The target is 5-carboxymethyl-2-hydroxymuconate isomerase from Gammaproteobacteria.

Target sequence: MPHCILEYSQNLEQEVPPVDILEAIKGACIASAIFSVEDIKLRSVPYKSFITGGQEDAFIHVTLRMLSGRTCEQKKRLSHLVLESLTKFSLKDVSFSVEVCDMDRDTYAKKVIHSE

Starting nanobody, numbered sequentially along the chain: EVQLLESGGGEVQPGGSLRLSCAASGFTLSDGSTSWYRQAPGKQREWVSHISKRGRLWYAESVKGRFTISRDNAKNTLYLQMSSLRAEDTAVYYCARFYNTRYVEENVWGQGTLVTVKP

Predicted structure:
């Protein structure tokens, strides 16, 4: 149950497979030690059209949506770990940002169906 | 009272083996998932291995092929079988259970067991 959403400019697909970026984000979430490994959900969305606002050619923005109840310090550490994991790629002229958002525990619903 | 208690740590030579235990009381291990973490002196805590409620296993790349996590439901105990130990495996090892409740800050951690791999 953290939902990790990787938004990125499509031109980055020429430099790095998006799945490698997702694996880095997953590793950071595990290192934070605030989630069960099997609860970490990740997905990506490319943007064909974008404006970065600066001189950068590309962007990566990660949104981490999690159930409320973690402290500000835990969330700060999480966003730092994720941001640090993104710097391991050899990318140039990229804007990196990470956002941590609380979801309302009382209105969240989840069900996993196994076909085994 | 909900508790996790690690044991089985000690000194070992490089290439040696140890089996760590994590006994749970006050709750049933098989109703959820559990992890092993470790912390070397002066370093940040690092994830080692995980077993899910359904028994699926995960390992950090640094320990794959050398460590095996398992759970004995009858004894309510989590294990970490460590083999081919190296100096860099020296750390305090912790087991942890993460609650998926509105009180997420009350995750259960053991007090740890020290593993020392002598050079």
């Amino acid at each position: 149950m953290p939902h990790c959403i990787l938004e990125y400019s499509q031109n980055l697909e020429q430099e790095v497979p998006p799945v490698d970026i997702l694996e880095a984000i997953k590793g950071a979430c595990i290192a934070s030690a605030i989630f069960s490994v099997e609860d970490i959900k990740l997905r990506s969305v490319p943007y064909k059209s974008f404006i970065t606002g600066g001189q950068e050619d590309a962007f990566i923005h990660v949104t981490l949506r999690m159930l409320s109840g973690r402290t500000c310090e835990q969330k700060k550490r999480l966003s730092h770990l994720v941001l640090e994991s993104l710097t391991k790629f050899s990318l140039k002229d990229v804007s990196f940002s990470v956002e941590v958002c609380d979801m309302d525990r009382d209105t969240y619903a989840k069900k996993v169906i196994h076909s085994e | 009272e909900v508790q996790l208690l690690e044991s089985g740590g000690g000194e070992v030579q490089p290439g040696g083996s140890l089996r760590l235990s994590c006994a749970a009381s006050g709750f049933t291990l098989s109703d959820g998932s559990t992890s092993w973490y470790r912390q070397a002196p002066g370093k940040q805590r690092e994830w080692v291995s995980h077993i899910s409620k359904r028994g699926r296993l995960w390992y950090a790349e640094s320990v794959k092929g050398r460590f095996t996590i398992s759970r004995d439901n009858a004894k309510n105990t989590l294990y970490l079988q460590m083999s081919s130990l190296r100096a860099e495996d020296t750390a305090v090892y912790y087991c942890a259970r993460f609650y998926n409740t509105r009180y997420v800050e009350e995750n259960v951690w053991g007090q740890g067991t020290l593993v020392t791999v002598k050079p």

All structures and effects on binding described here are computed predictions, not measurements.

## Step 1: Thr101Ile

The Thr101Ile mutant looks like a wash in predicted binding against the starting design, which remains the template, meaning the best design so far. In the binder's CDR3, Thr101 hydrogen-bonds through its backbone to target Arg105. Isoleucine instead rests against target Met1, so a nonpolar contact may be making up for the lost polar one.

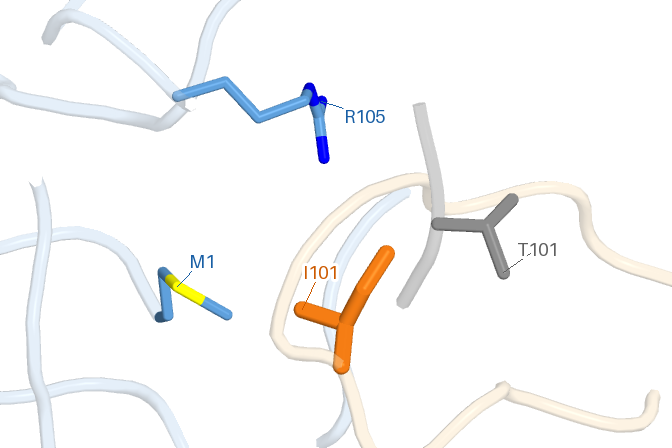
Thr101Ile near target Met1 and Arg105, with the old binder laid onto the new pose, the old side chain in gray, the new one in orange and target residues in blue. Throughout, dashed lines are the polar contacts of just the one model drawn; some don't hold up in repeat predictions, and the text doesn't count them.

## Step 2: Val104Tyr

In the Val104Tyr variant, predicted recognition of the target is about equal to the template's. Val104 in CDR3 only grazes target Gly69 and Arg105. The larger tyrosine lies against Gly69, and binder Asn107 gains a hydrogen bond to the backbone of target Ala33. These added contacts bring no clear benefit, and valine stays.

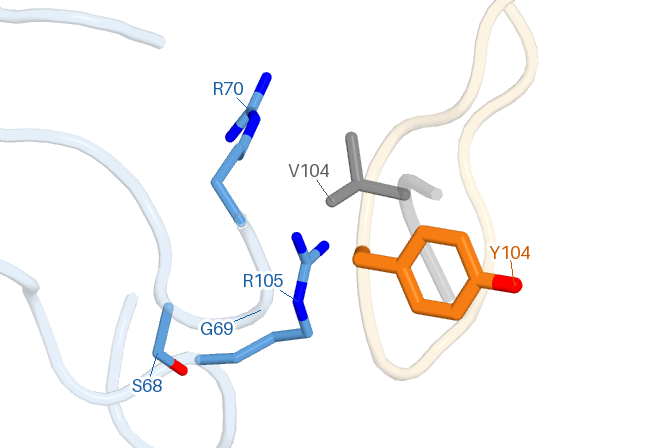
Val104Tyr beside target Ser68, Gly69, Arg70 and Arg105.

## Step 3: Phe98Thr

Set against the template, the Phe98Thr variant is predicted to be far inferior in binding. The ring of Phe98, in CDR3, sits against target loop residues Ala33 and Phe35. With threonine, the binder cannot be placed reliably on the target. A small polar side chain probably cannot cover this hydrophobic patch, and phenylalanine is kept.

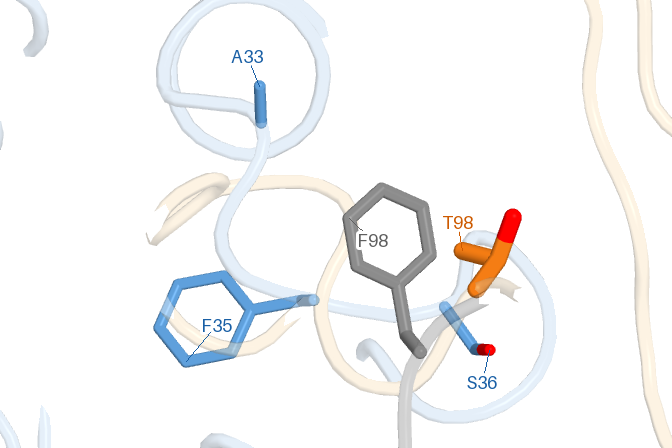
Phe98Thr, with the variant laid onto the earlier design's pose, near target Ala33, Phe35 and Ser36.

## Step 4: His50Tyr

His50Tyr in the binder produces looser predicted binding than the template shows. His50 in CDR2 contacts target Ser36 and Val37 and hydrogen-bonds to target Glu38. The variant's pose is too uncertain to interpret, but the longer tyrosine may crowd the site or overshoot the glutamate. Histidine stays.

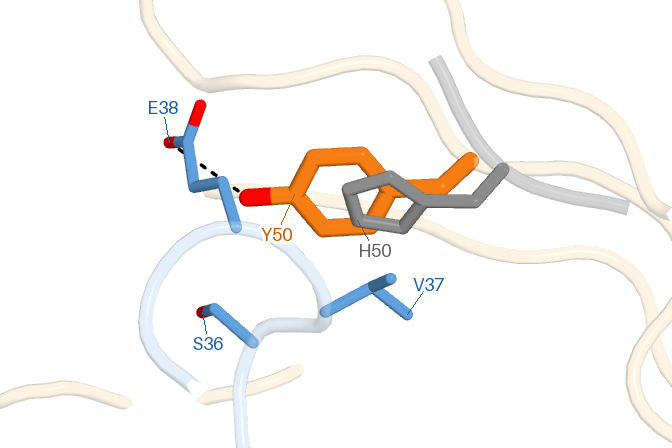
His50Tyr next to target Ser36, Val37 and Glu38.

## Step 5: Arg54Lys

If Arg54Lys is engineered into this binder, the target is expected to find it a looser partner. Arg54 in CDR2 leans on target His114 and forms a salt bridge with target Glu116, whereas the lysine variant has no dependable pose. Lysine keeps the charge, which suggests that arginine's reach or flat guanidinium group matters. The replacement is dropped.

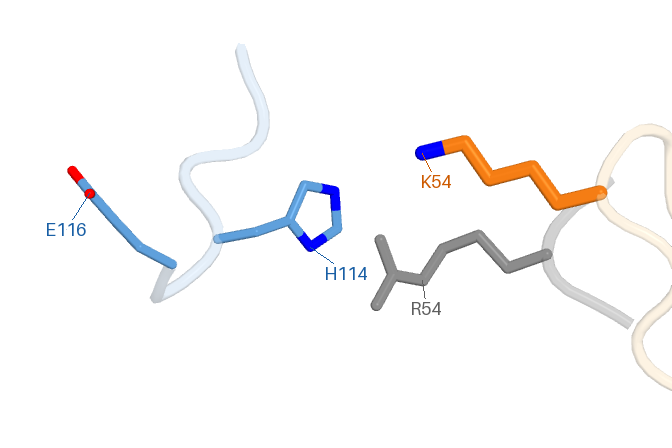
Arg54Lys with target His114 and Glu116.

## Step 6: Ser33Arg

After Ser33Arg, modelled binding remains comparable to the template's. Ser33 in CDR1 hydrogen-bonds to target Ser36 and Glu38. Arginine contacts Ser36 and forms a salt bridge with target Asp39, but also approaches the positive charge of target Lys110.

Binder Lys53, Arg54 and Arg102 gain hydrogen bonds to target Glu38, His114 and Asp106, respectively, while binder Trp47 and Trp58 lose their packing against target Val37. The gains and losses appear to cancel, and serine is retained.

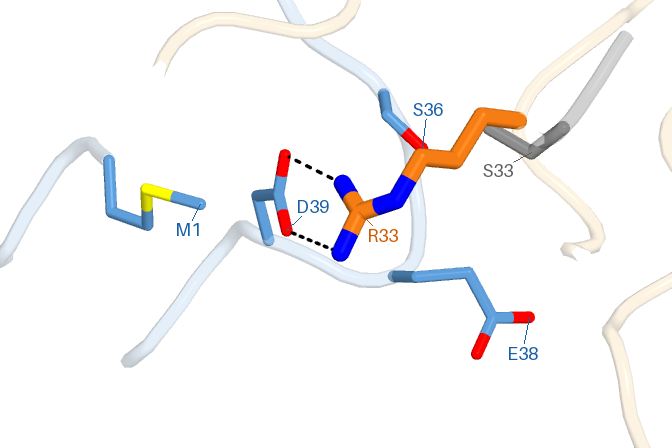
Ser33Arg among target Met1, Ser36, Glu38 and Asp39.

## Step 7: Ser52Lys

The Ser52Lys mutant looks like a setback for predicted binding. Ser52 in CDR2 just reaches target Glu38, so a lysine might seem well placed for a salt bridge, yet no trustworthy arrangement of the complex emerges. There may be too little room for a long side chain, however suitable its charge. The template is unchanged.

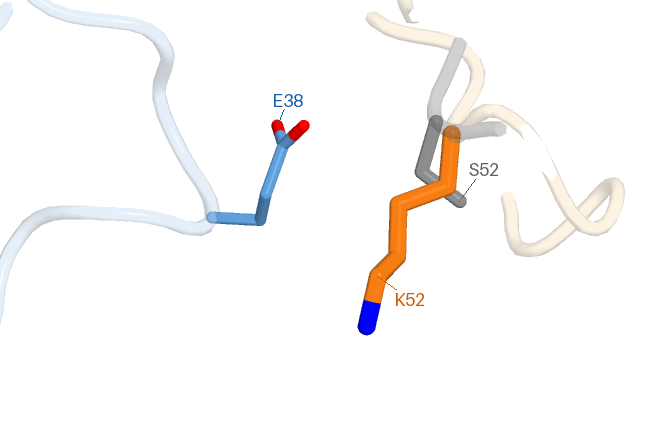
Ser52Lys beside target Glu38.

## Step 8: Asn107Thr

In the Asn107Thr variant, computed recognition of the target improves over the template. Asn107 in CDR3 brushes target Ala33, while threonine lightly touches both Ala33 and its neighbour Ile34. Elsewhere, binder Ser52 settles against target Glu38.

Such light contacts do not fully explain the gain, though the β-branched threonine may steady the local backbone. This variant becomes the template.

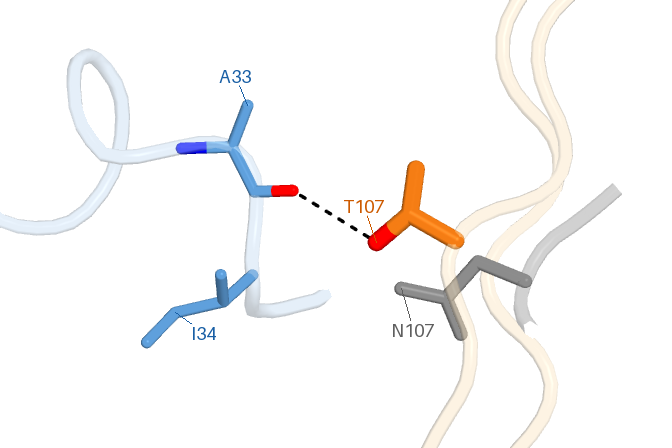
Asn107Thr near target Ala33 and Ile34.

## Step 9: His50Tyr with Thr107 in place

Set against the new template, the His50Tyr variant is far inferior in predicted binding. His50 now fits against target Ser36, Val37 and Glu38 and keeps its hydrogen bond to Glu38. Tyrosine again leaves the binding mode unresolved. A loss in both backgrounds strengthens the inference that this site suits histidine's size and geometry, and histidine stays.

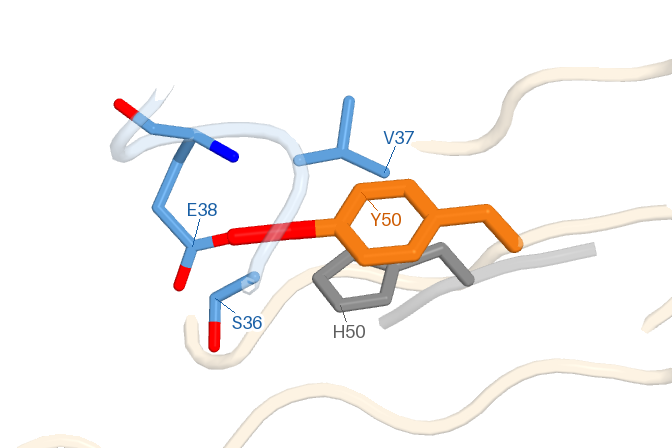
His50Tyr with target Ser36, Val37 and Glu38.

## Step 10: Thr107Pro

Compared with the template, Thr107Pro produces looser modelled binding. Threonine skims target Ala33 and Ile34, and proline keeps only the faint contact with Ala33. That difference explains little, so the cost may lie in proline's constrained backbone and missing amide hydrogen. Thr107 is carried forward.

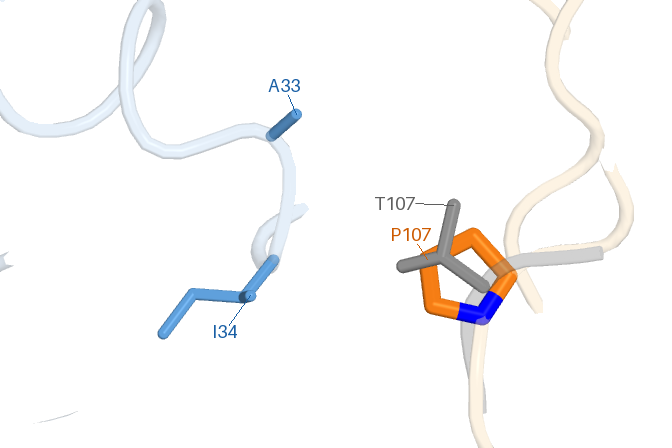
Thr107Pro next to target Ala33 and Ile34.

## Step 11: Val104Gln

With Val104Gln built in, the binder is predicted to be an essentially unchanged partner for the target. In this template Val104 has no persistent target contact, and glutamine reaches only the edge of target Arg105. Together with the tyrosine result, this suggests a tolerant position on the rim of the interface. Valine remains.

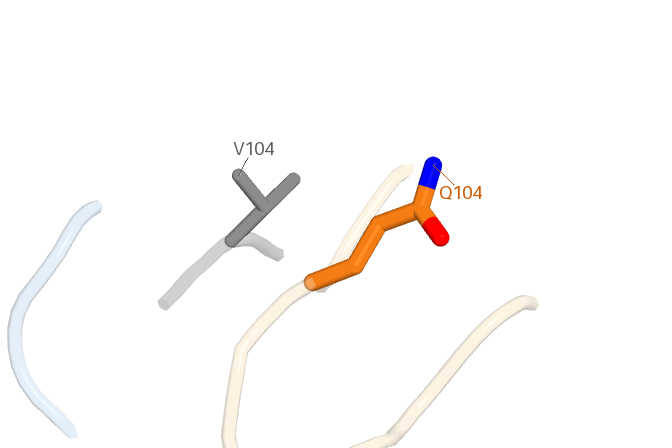
Val104Gln, with no target residue close enough to be drawn.

## Step 12: Glu105Asp

After Glu105Asp, predicted binding of the target improves. Binder Glu105 in CDR3 lies against target Arg70 and Arg105 and forms salt bridges with both. Aspartate keeps those bridges while packing only against Arg70, and binder Asn100 gains a hydrogen bond to target Ser36.

Aspartate is a methylene shorter, so it may hold the same charge pairing with less flexibility to give up on binding. The replacement joins Thr107 in the template.

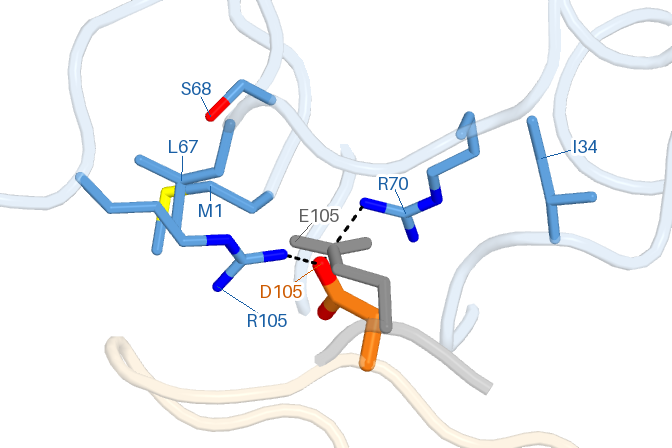
Glu105Asp among target Met1, Ile34, Leu67, Ser68, Arg70 and Arg105.

## Step 13: Asp105Lys

The Asp105Lys mutant looks like a move backward in computed binding. The salt bridges to target Arg70 and Arg105 disappear, and lysine makes only glancing contact with target Gly69 and Gln74. Binder Asn100 also loses its bond to target Ser36.

Binder Phe98 gains contact with target Ile34, and binder Thr107 hydrogen-bonds to the backbone of target Ala33. These apparently cannot offset reversing the charge beside the arginines, and aspartate stays.

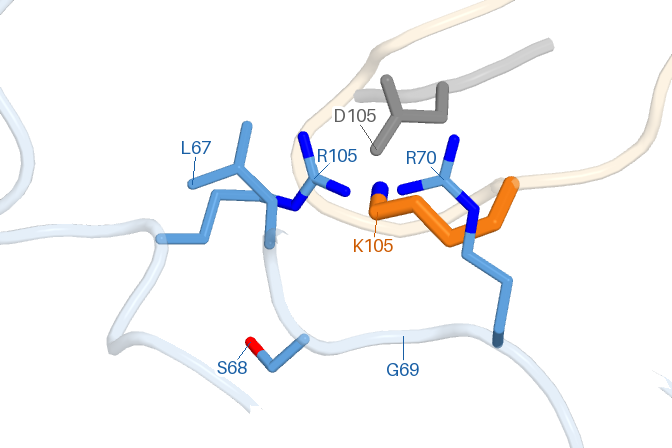
Asp105Lys near target Leu67, Ser68, Gly69, Arg70 and Arg105.

## Step 14: Asp105Tyr

When the Asp105Tyr variant is set against the template, its predicted binding is far inferior. Tyrosine gives up the salt bridges, spreads over target Ile34, Gly69 and Arg70, and hydrogen-bonds to the Ile34 backbone. Binder Phe98 also reaches Ile34. Binder Asn100 switches its hydrogen bond from target Ser36 to target Arg105, to which binder Arg102 loses its backbone bond.

Both acids pair with the target's arginines, whereas lysine and tyrosine do not, so negative charge seems to matter more here than added packing. Asp105 is kept.

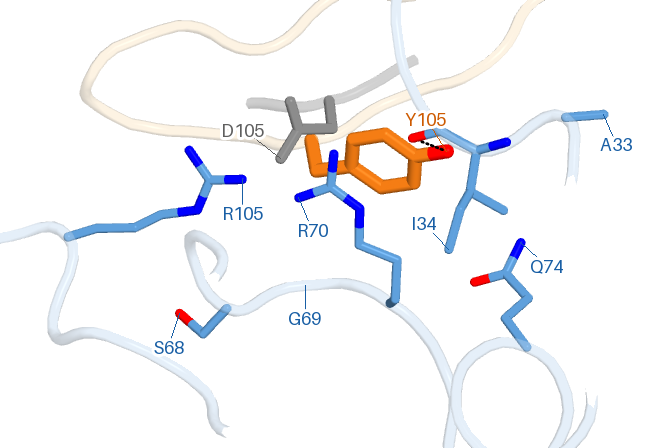
Asp105Tyr among target residues including Ile34, Gly69, Arg70 and Arg105.

## Step 15: Gly32Ser

Gly32Ser produces tighter predicted binding than the template shows. Neither residue at this CDR1 position makes lasting contact with the target. Elsewhere, binder Thr107 gains a hydrogen bond to the backbone of target Ala33, and binder Ser33 loses its bond to target Ser36.

This exchange does not readily explain the result. Serine permits fewer backbone conformations than glycine and may help organize the loop. Ser32 enters the template.

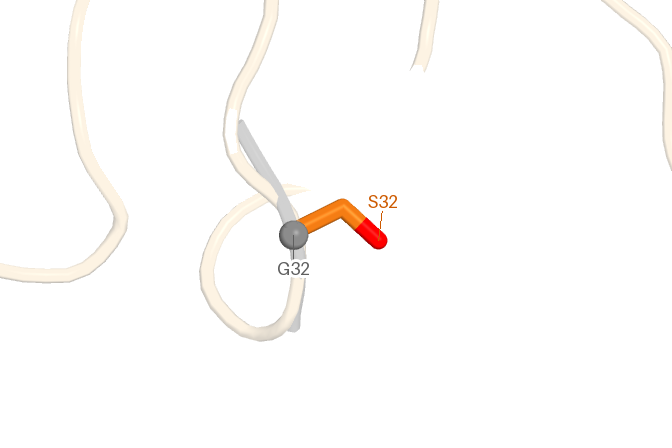
Gly32Ser, with no target residue near enough to appear.

## Step 16: Trp58Val

If Trp58Val is introduced, the target is expected to find the binder a looser partner. Trp58 in CDR2 covers Val37 and Glu38 on a target helix. Valine makes no consistent target contact, and binder Ser52 also loses its packing against Glu38. Valine is hydrophobic but probably too short to stand in for the broad indole ring, and tryptophan stays.

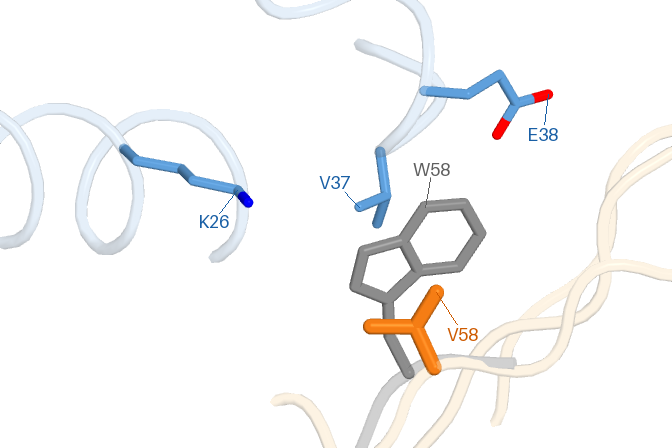
Trp58Val with target Lys26, Val37 and Glu38.

## The resulting design

The best design of the series is Gly32Ser/Glu105Asp/Asn107Thr. It is predicted to bind far better than the starting design, and its interface is modelled with confidence.

Final sequence: EVQLLESGGGEVQPGGSLRLSCAASGFTLSDSSTSWYRQAPGKQREWVSHISKRGRLWYAESVKGRFTISRDNAKNTLYLQMSSLRAEDTAVYYCARFYNTRYVDETVWGQGTLVTVKP

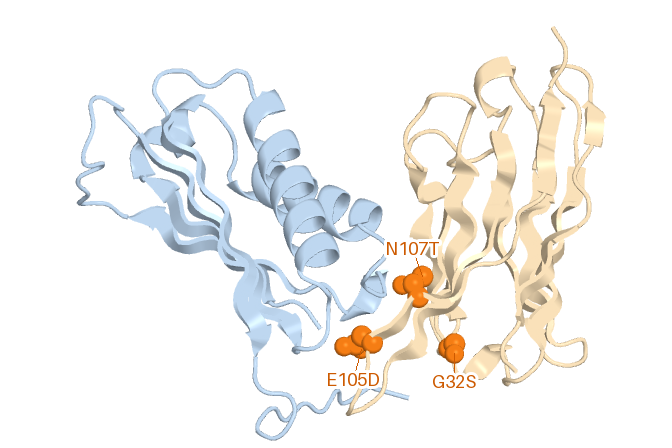
The whole final complex, with the target in pale blue, the binder in pale orange and the Gly32Ser/Glu105Asp/Asn107Thr side chains as orange spheres.

## What this target wants from a binder

The predictions favor aromatic side chains over the target stretch from Ile30 to Glu38. Binder Phe98 covers target Ala33, Phe35 and Ser36, and binder Trp58 covers target Val37 and Glu38. Binder His50 combines a close fit with a hydrogen bond to Glu38. The framework residues Tyr37, Trp47 and Trp109 also contact this stretch, though none is varied here.

At binder position 105, the predictions favor an acid, preferably aspartate, facing target Arg70 and Arg105. They prefer arginine to lysine at binder position 54, which contacts target His114, although its salt bridge to target Glu116 is absent from the final model. Serine at binder positions 32 and 52 and threonine at 107 fare best of the residues tried, perhaps through fit and backbone shape. Binder positions 33, 101 and 104 tolerate the replacements examined without benefiting from them.

For predicted binding, the changes to avoid in the binder are small side chains at 58 or 98, tyrosine at 50, lysine at 52 or 54, proline at 107, and loss of the negative charge at 105.